# Designing a minibinder for a heavy-metal-associated domain

The target was a heavy-metal-associated domain-containing protein from Chloroflexota.

Target sequence: MEAFMAQAITHDITVLAKAIHCAGCEARIQSVLIKMPGVQDVKADHKTQKISLTLDSENSSIQELKEKLEDLGYSTE

Starting minibinder: PSPRAREGLIALAEFMAKNPFMKKLAEQIIRLVEAGDEEGLIRFIKENFDEGFVEFKEELAEENRDKESPESIGRIMMALRYIRRILRSN

All the structures and binding effects described here were predicted by computer, and none was measured in a lab.

## Round 1: N48H

N48, in the binder's third helix, formed a backbone-to-backbone hydrogen bond with the target's G24. Swapping it for histidine was expected to hurt, so the starting design stayed. The variant could not be placed reliably on the target. Histidine has the same backbone groups, so its bulkier ring may have disturbed the close approach that the bond needs.

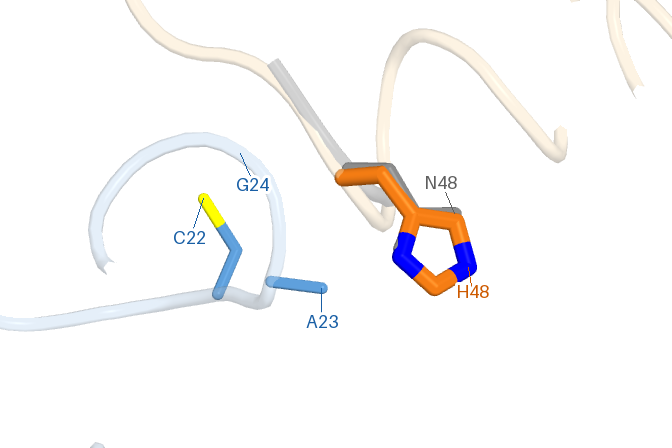
N48H near the target's C22, A23 and G24, with the old side chain in gray, the new one in orange and target residues in blue. These views use one predicted model apiece and draw its polar contacts as dashes; the description keeps to bonds found in a majority of the models.

## Round 2: E47Y

Next door on the binder, E47 only grazed the target's C22. With tyrosine there, the design underperformed badly in silico, and its binding position became uncertain. So faint a contact does not explain the size of the drop.

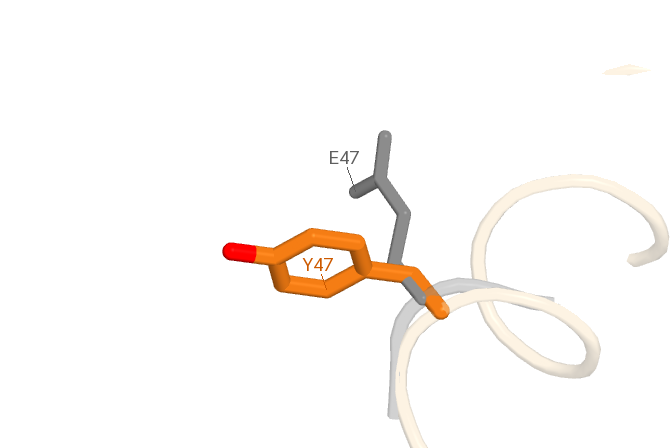
E47Y, with no target residue close enough to be drawn.

## Round 3: F56R

F56, in the binder's fourth helix, rested against the target's R28, S31 and V32. Arginine was expected to hurt a great deal, and no dependable complex emerged. The substitution probably removed a useful hydrophobic surface while bringing a positive charge close to R28.

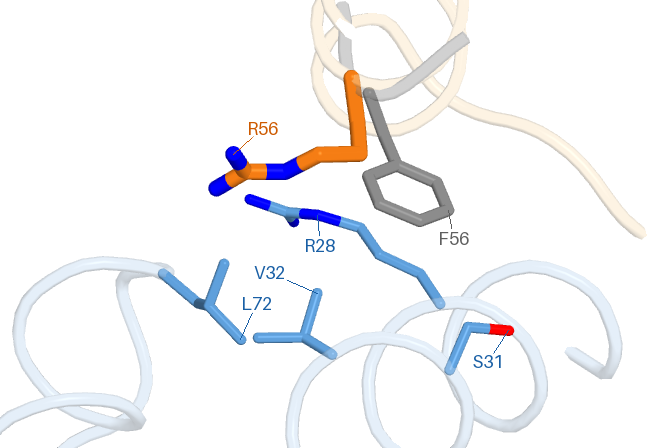
F56R overlaid on the earlier design's pose, beside the target's R28, S31, V32 and L72.

## Round 4: F21G

The binder's second helix laid F21 across the target's Q30, S31 and I34. The glycine variant heavily underperformed the starting design in silico, with no clear placement on the target. Deleting the ring likely left that patch uncovered, and glycine also tends to loosen helices.

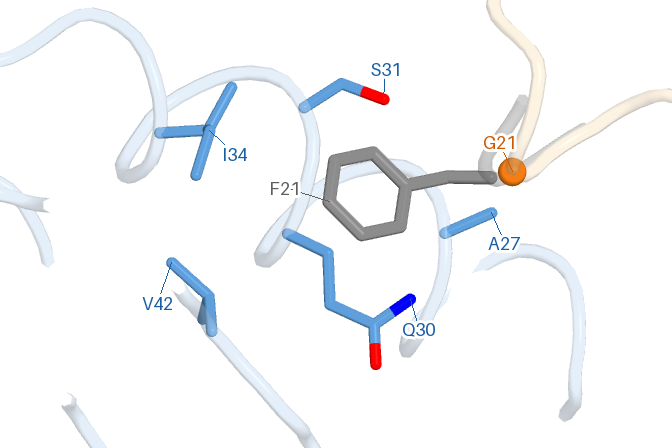
F21G overlaid on the earlier design's pose, with the target's A27, Q30, S31, I34 and V42.

## Round 5: L25I

One turn along the same helix, L25 sat against the target's A23. Its isomer isoleucine was expected to hurt severely, leaving the binding mode unresolved. The two are similarly greasy, but isoleucine branches closer to the backbone, which suggests that shape mattered here.

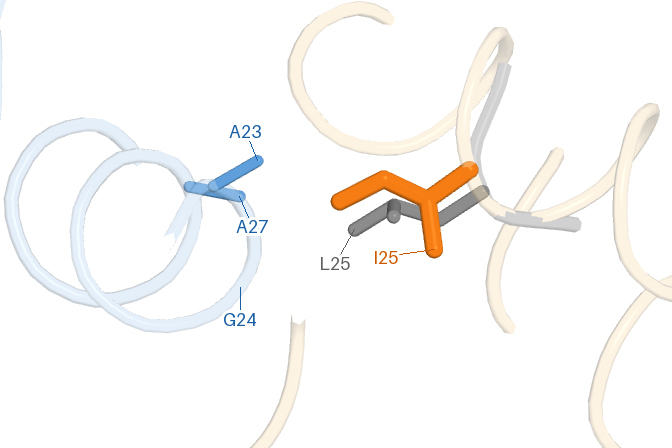
L25I beside the target's A23, G24 and A27.

## Round 6: M22Y and L25F

Two aromatic rings replaced the binder's M22, which lay against the target's A27, and L25, which met A23. Together they underperformed by a wide margin in silico, and the complex could not be modelled with confidence. Rings may have crowded this closely fitted surface, though neither substitution could be blamed separately.

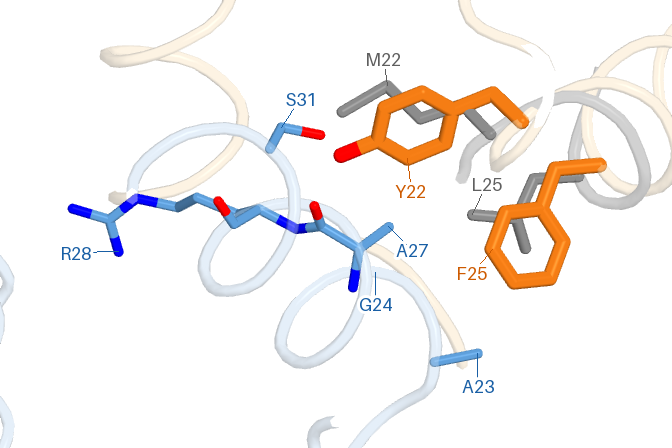
M22Y and L25F overlaid on the earlier design's pose, near the target's A23, G24, A27, R28 and S31.

## Round 7: F21V and G52E

Valine replaced the binder's F21, which covered the target's Q30, S31 and I34, and glutamate replaced G52, which brushed R28. The pair was expected to hurt substantially and gave no trustworthy arrangement. Valine may have been too short to cover the patch. Glutamate could in principle pair with R28, but its own effect was not isolated.

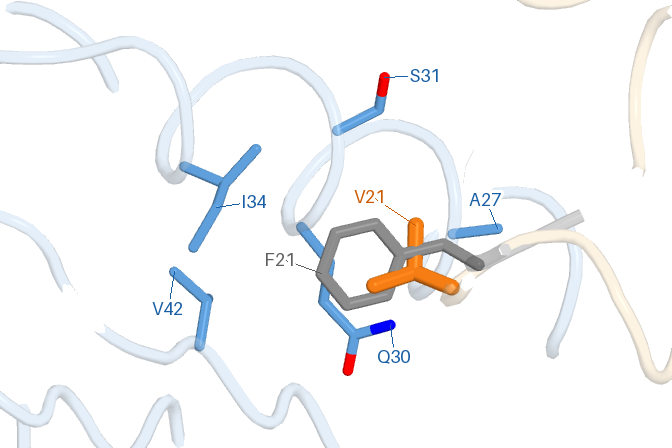
F21V with the target's A27, Q30, S31, I34 and V42.

## Round 8: L25Y

The binder's L25, the partner of the target's A23, became tyrosine. In silico, this design underperformed sharply and found no convincing position on the target. Taken with isoleucine, the result suggested a space fitted to leucine, with little room for different branching or a large ring.

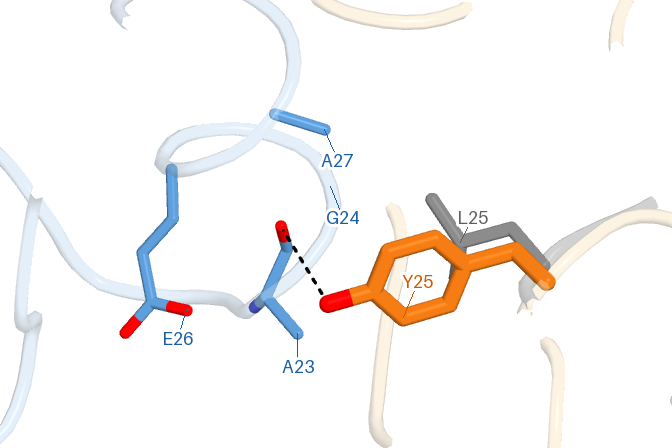
L25Y near the target's A23, G24, E26 and A27.

## Round 9: F21A

Alanine took the place of the binder's F21 opposite the target's Q30, S31 and I34. It was expected to hurt greatly, and the docking was again unreliable. Because alanine suits helices well, the simplest explanation for all three small replacements was the missing contact surface of the ring.

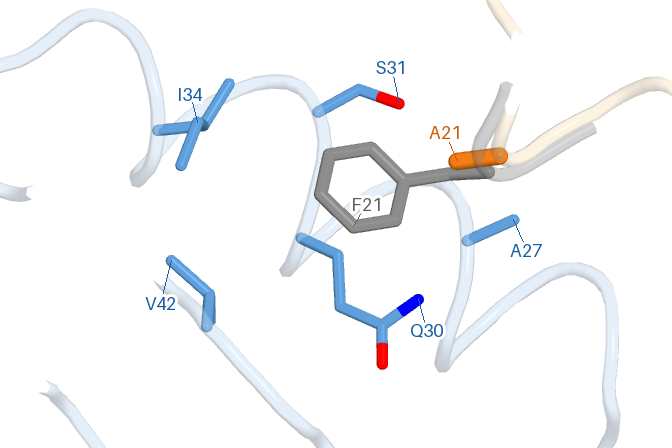
F21A overlaid on the earlier design's pose, with the target's A27, Q30, S31, I34 and V42.

## Round 10: F53N

F53, in the binder's fourth helix, lay over the target's G24. The asparagine version underperformed markedly in silico and lacked a well-defined complex. Glycine leaves the target's backbone open to a flat ring, and a small polar amide probably could not provide the same cover.

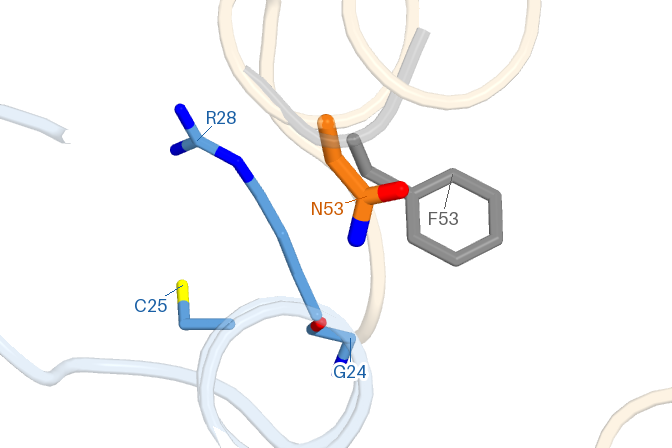
F53N overlaid on the earlier design's pose, near the target's G24, C25 and R28.

## Round 11: D50G

D50, in the loop between the binder's third and fourth helices, leaned on the target's H21. Glycine was expected to hurt considerably, and the binder's placement became doubtful. Beyond losing a contact, the loop may have grown too flexible, since aspartate just before a helix often steadies its first turn.

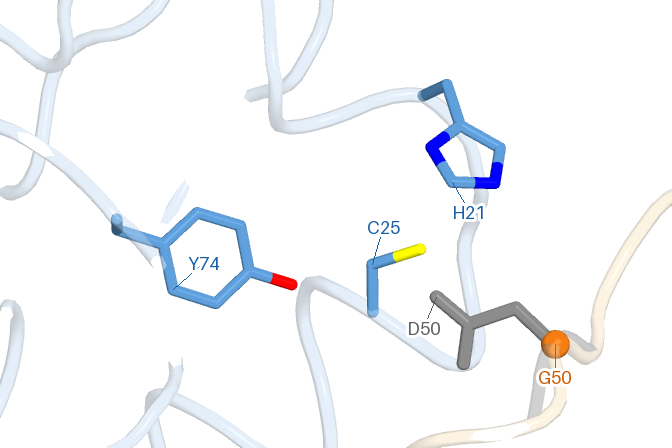
D50G overlaid on the earlier design's pose, with the target's H21, C25 and Y74.

## Round 12: F49M

In the same binder loop, F49 pressed against the target's G24. Methionine underperformed it by a long way in silico, yielding no credible binding geometry. A flexible chain, although hydrophobic, perhaps could not brace the loop as phenylalanine did.

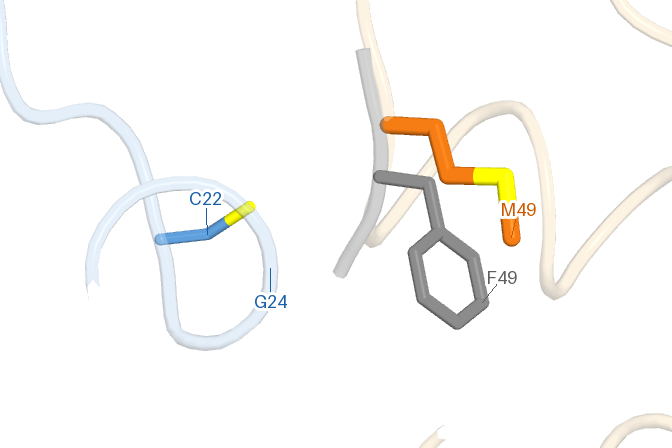
F49M beside the target's C22 and G24.

## Round 13: R85E

R85, in the binder's fifth helix, had no consistent contact with the target. Reversing its charge with glutamate was expected to help, and this became the best design so far. E85 also stayed clear of the target, while the binder's D50 lost its contact with H21. The contacts did not explain the gain, though a shift in the binder's charge balance may have contributed.

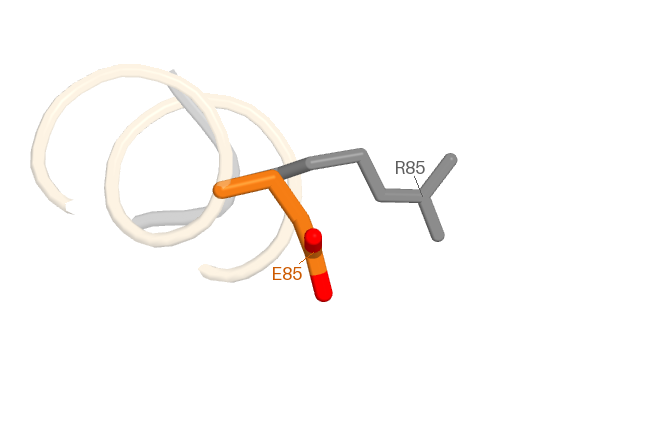
R85E, with no target residue near enough to be shown.

## Round 14: L25S and F49W

On the R85E background, serine replaced L25, which met the target's A23, and tryptophan replaced F49, which met G24. The combination was expected to hurt badly and was dropped. No reliable complex was predicted. Serine likely gave up leucine's snug hydrophobic fit, but tryptophan may have added to the damage.

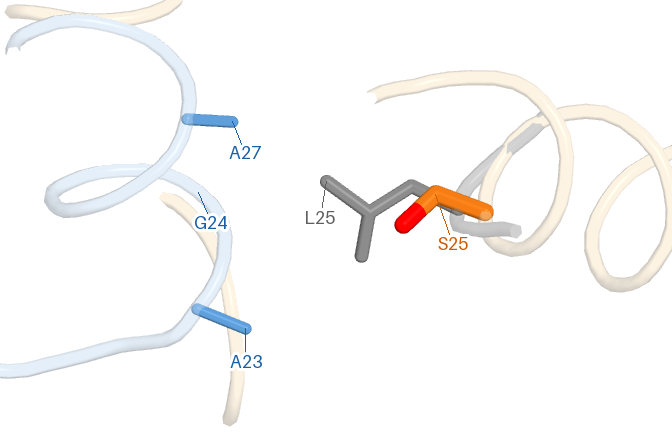
L25S overlaid on the earlier design's pose, near the target's A23, G24 and A27.

## Round 15: F49L and F56H

Two binder phenylalanines changed together: F49, against the target's G24, became leucine, and F56, against R28, S31 and V32, became histidine. In silico, the variant severely underperformed the best design so far, and its orientation was unsettled. Both replacements offered less hydrophobic surface, a plausible cause, though their effects could not be separated.

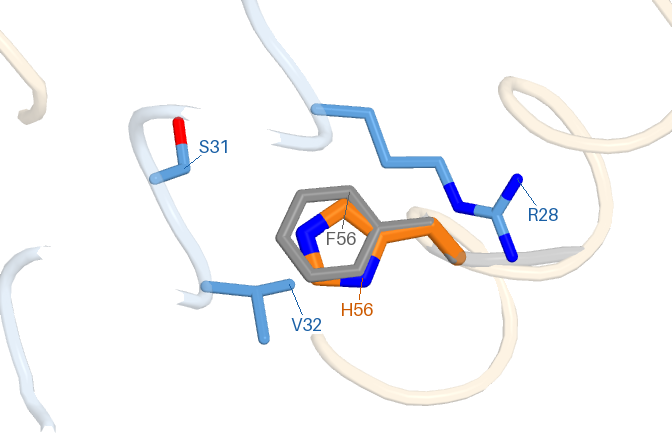
F56H overlaid on the earlier design's pose, with the target's R28, S31 and V32.

## Round 16: F44Y and D66H

Neither F44, in the binder's third helix, nor D66, in its fourth, touched the target consistently. With tyrosine and histidine in their places, the design outperformed the best design so far in silico, and both were kept alongside R85E. The new residues made no lasting target contacts either, but the binder's N48 now nestled against A23. The pair may have subtly adjusted how the helices sat, and neither could take the credit alone.

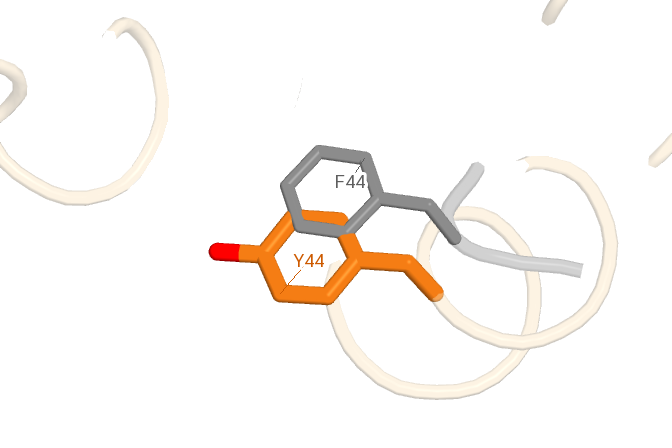
F44Y, with no target residue within drawing range.

## Round 17: M22S

The binder's M22, still against the target's A27, was shortened to serine. This was expected to hurt a lot and was not kept. S22 only skimmed A27, while the binder's F21 gained a contact with it. That apparently did not replace methionine's hydrophobic bulk, which may also have supported the binder's own core.

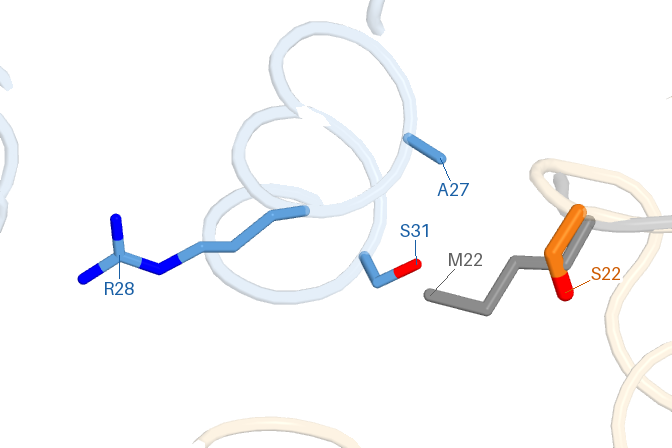
M22S near the target's A27, R28 and S31.

## Round 18: F49W

In the best design so far, F49 made just a glancing contact with the target's C22. Tryptophan, now tried alone, underperformed in silico and was set aside. W49 touched C22 just as lightly. Elsewhere on the binder, F53 gained a contact with A27, but M22 lost A27 and D50 lost C25. With smaller and larger replacements both faring worse, phenylalanine's size seemed suited to positioning this loop.

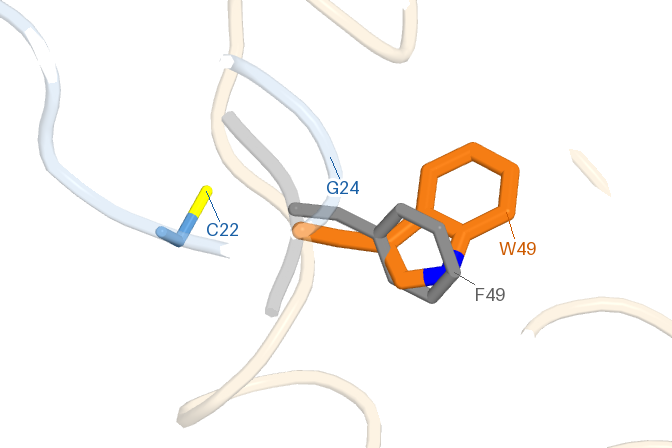
F49W beside the target's C22 and G24.

## Round 19: K57L

K57, in the binder's fourth helix, had no regular partner on the target. Leucine there was expected to help, and it was carried forward. L57 did not engage the target either, but the binder's F53 reached A27 as M22 let go of it. The same exchange had accompanied a decline in round 18, so it could not explain the gain by itself. Leucine may instead have firmed up the helix carrying F53 and F56.

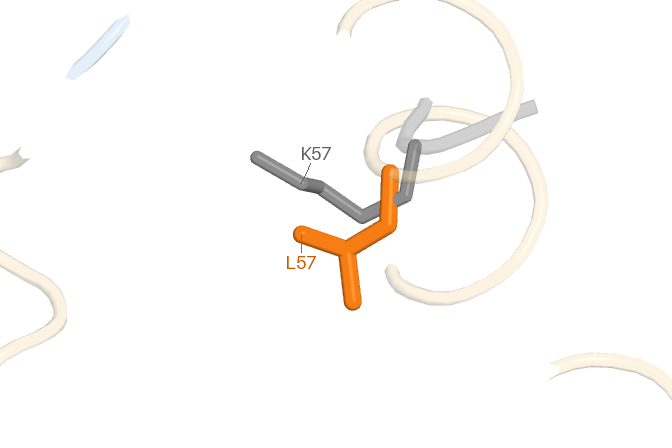
K57L, with no target residue close enough to appear.

## What the predictions favor for this target

The best design overall carried F44Y, K57L, D66H and R85E. It outperformed the starting design by a wide margin in silico, with a confidently predicted interface.

Final minibinder: PSPRAREGLIALAEFMAKNPFMKKLAEQIIRLVEAGDEEGLIRYIKENFDEGFVEFLEELAEENRHKESPESIGRIMMALRYIREILRSN

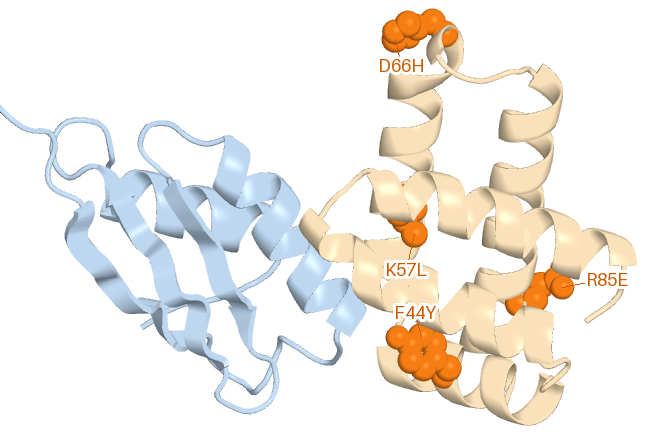
The final complex, with the target in pale blue, the binder in pale orange and the side chains that differ from the start as orange spheres.

The predictions favor covering the target's helix from A23 to I34 with well-fitted hydrophobic side chains. On the binder, that means phenylalanine at 21 over Q30, S31 and I34, leucine at 25 against A23, phenylalanine at 53 over G24 and A27, and phenylalanine at 56 along R28, S31 and V32.

Polar residues complete the modelled interface. The binder's N19 hydrogen-bonds to S31, N48 meets A23 and bonds through its backbone to G24, and D50 rests against C22. The binder's M22, E47 and F49 also look worth keeping, although none is among the final design's main contacts.

The predictions argue against shrinking the contact phenylalanines or making them polar, reshaping L25, or putting glycine at 50. Every gain came from substitutions without consistent target contact, so they favor preserving this binding face and tuning the helices that support it.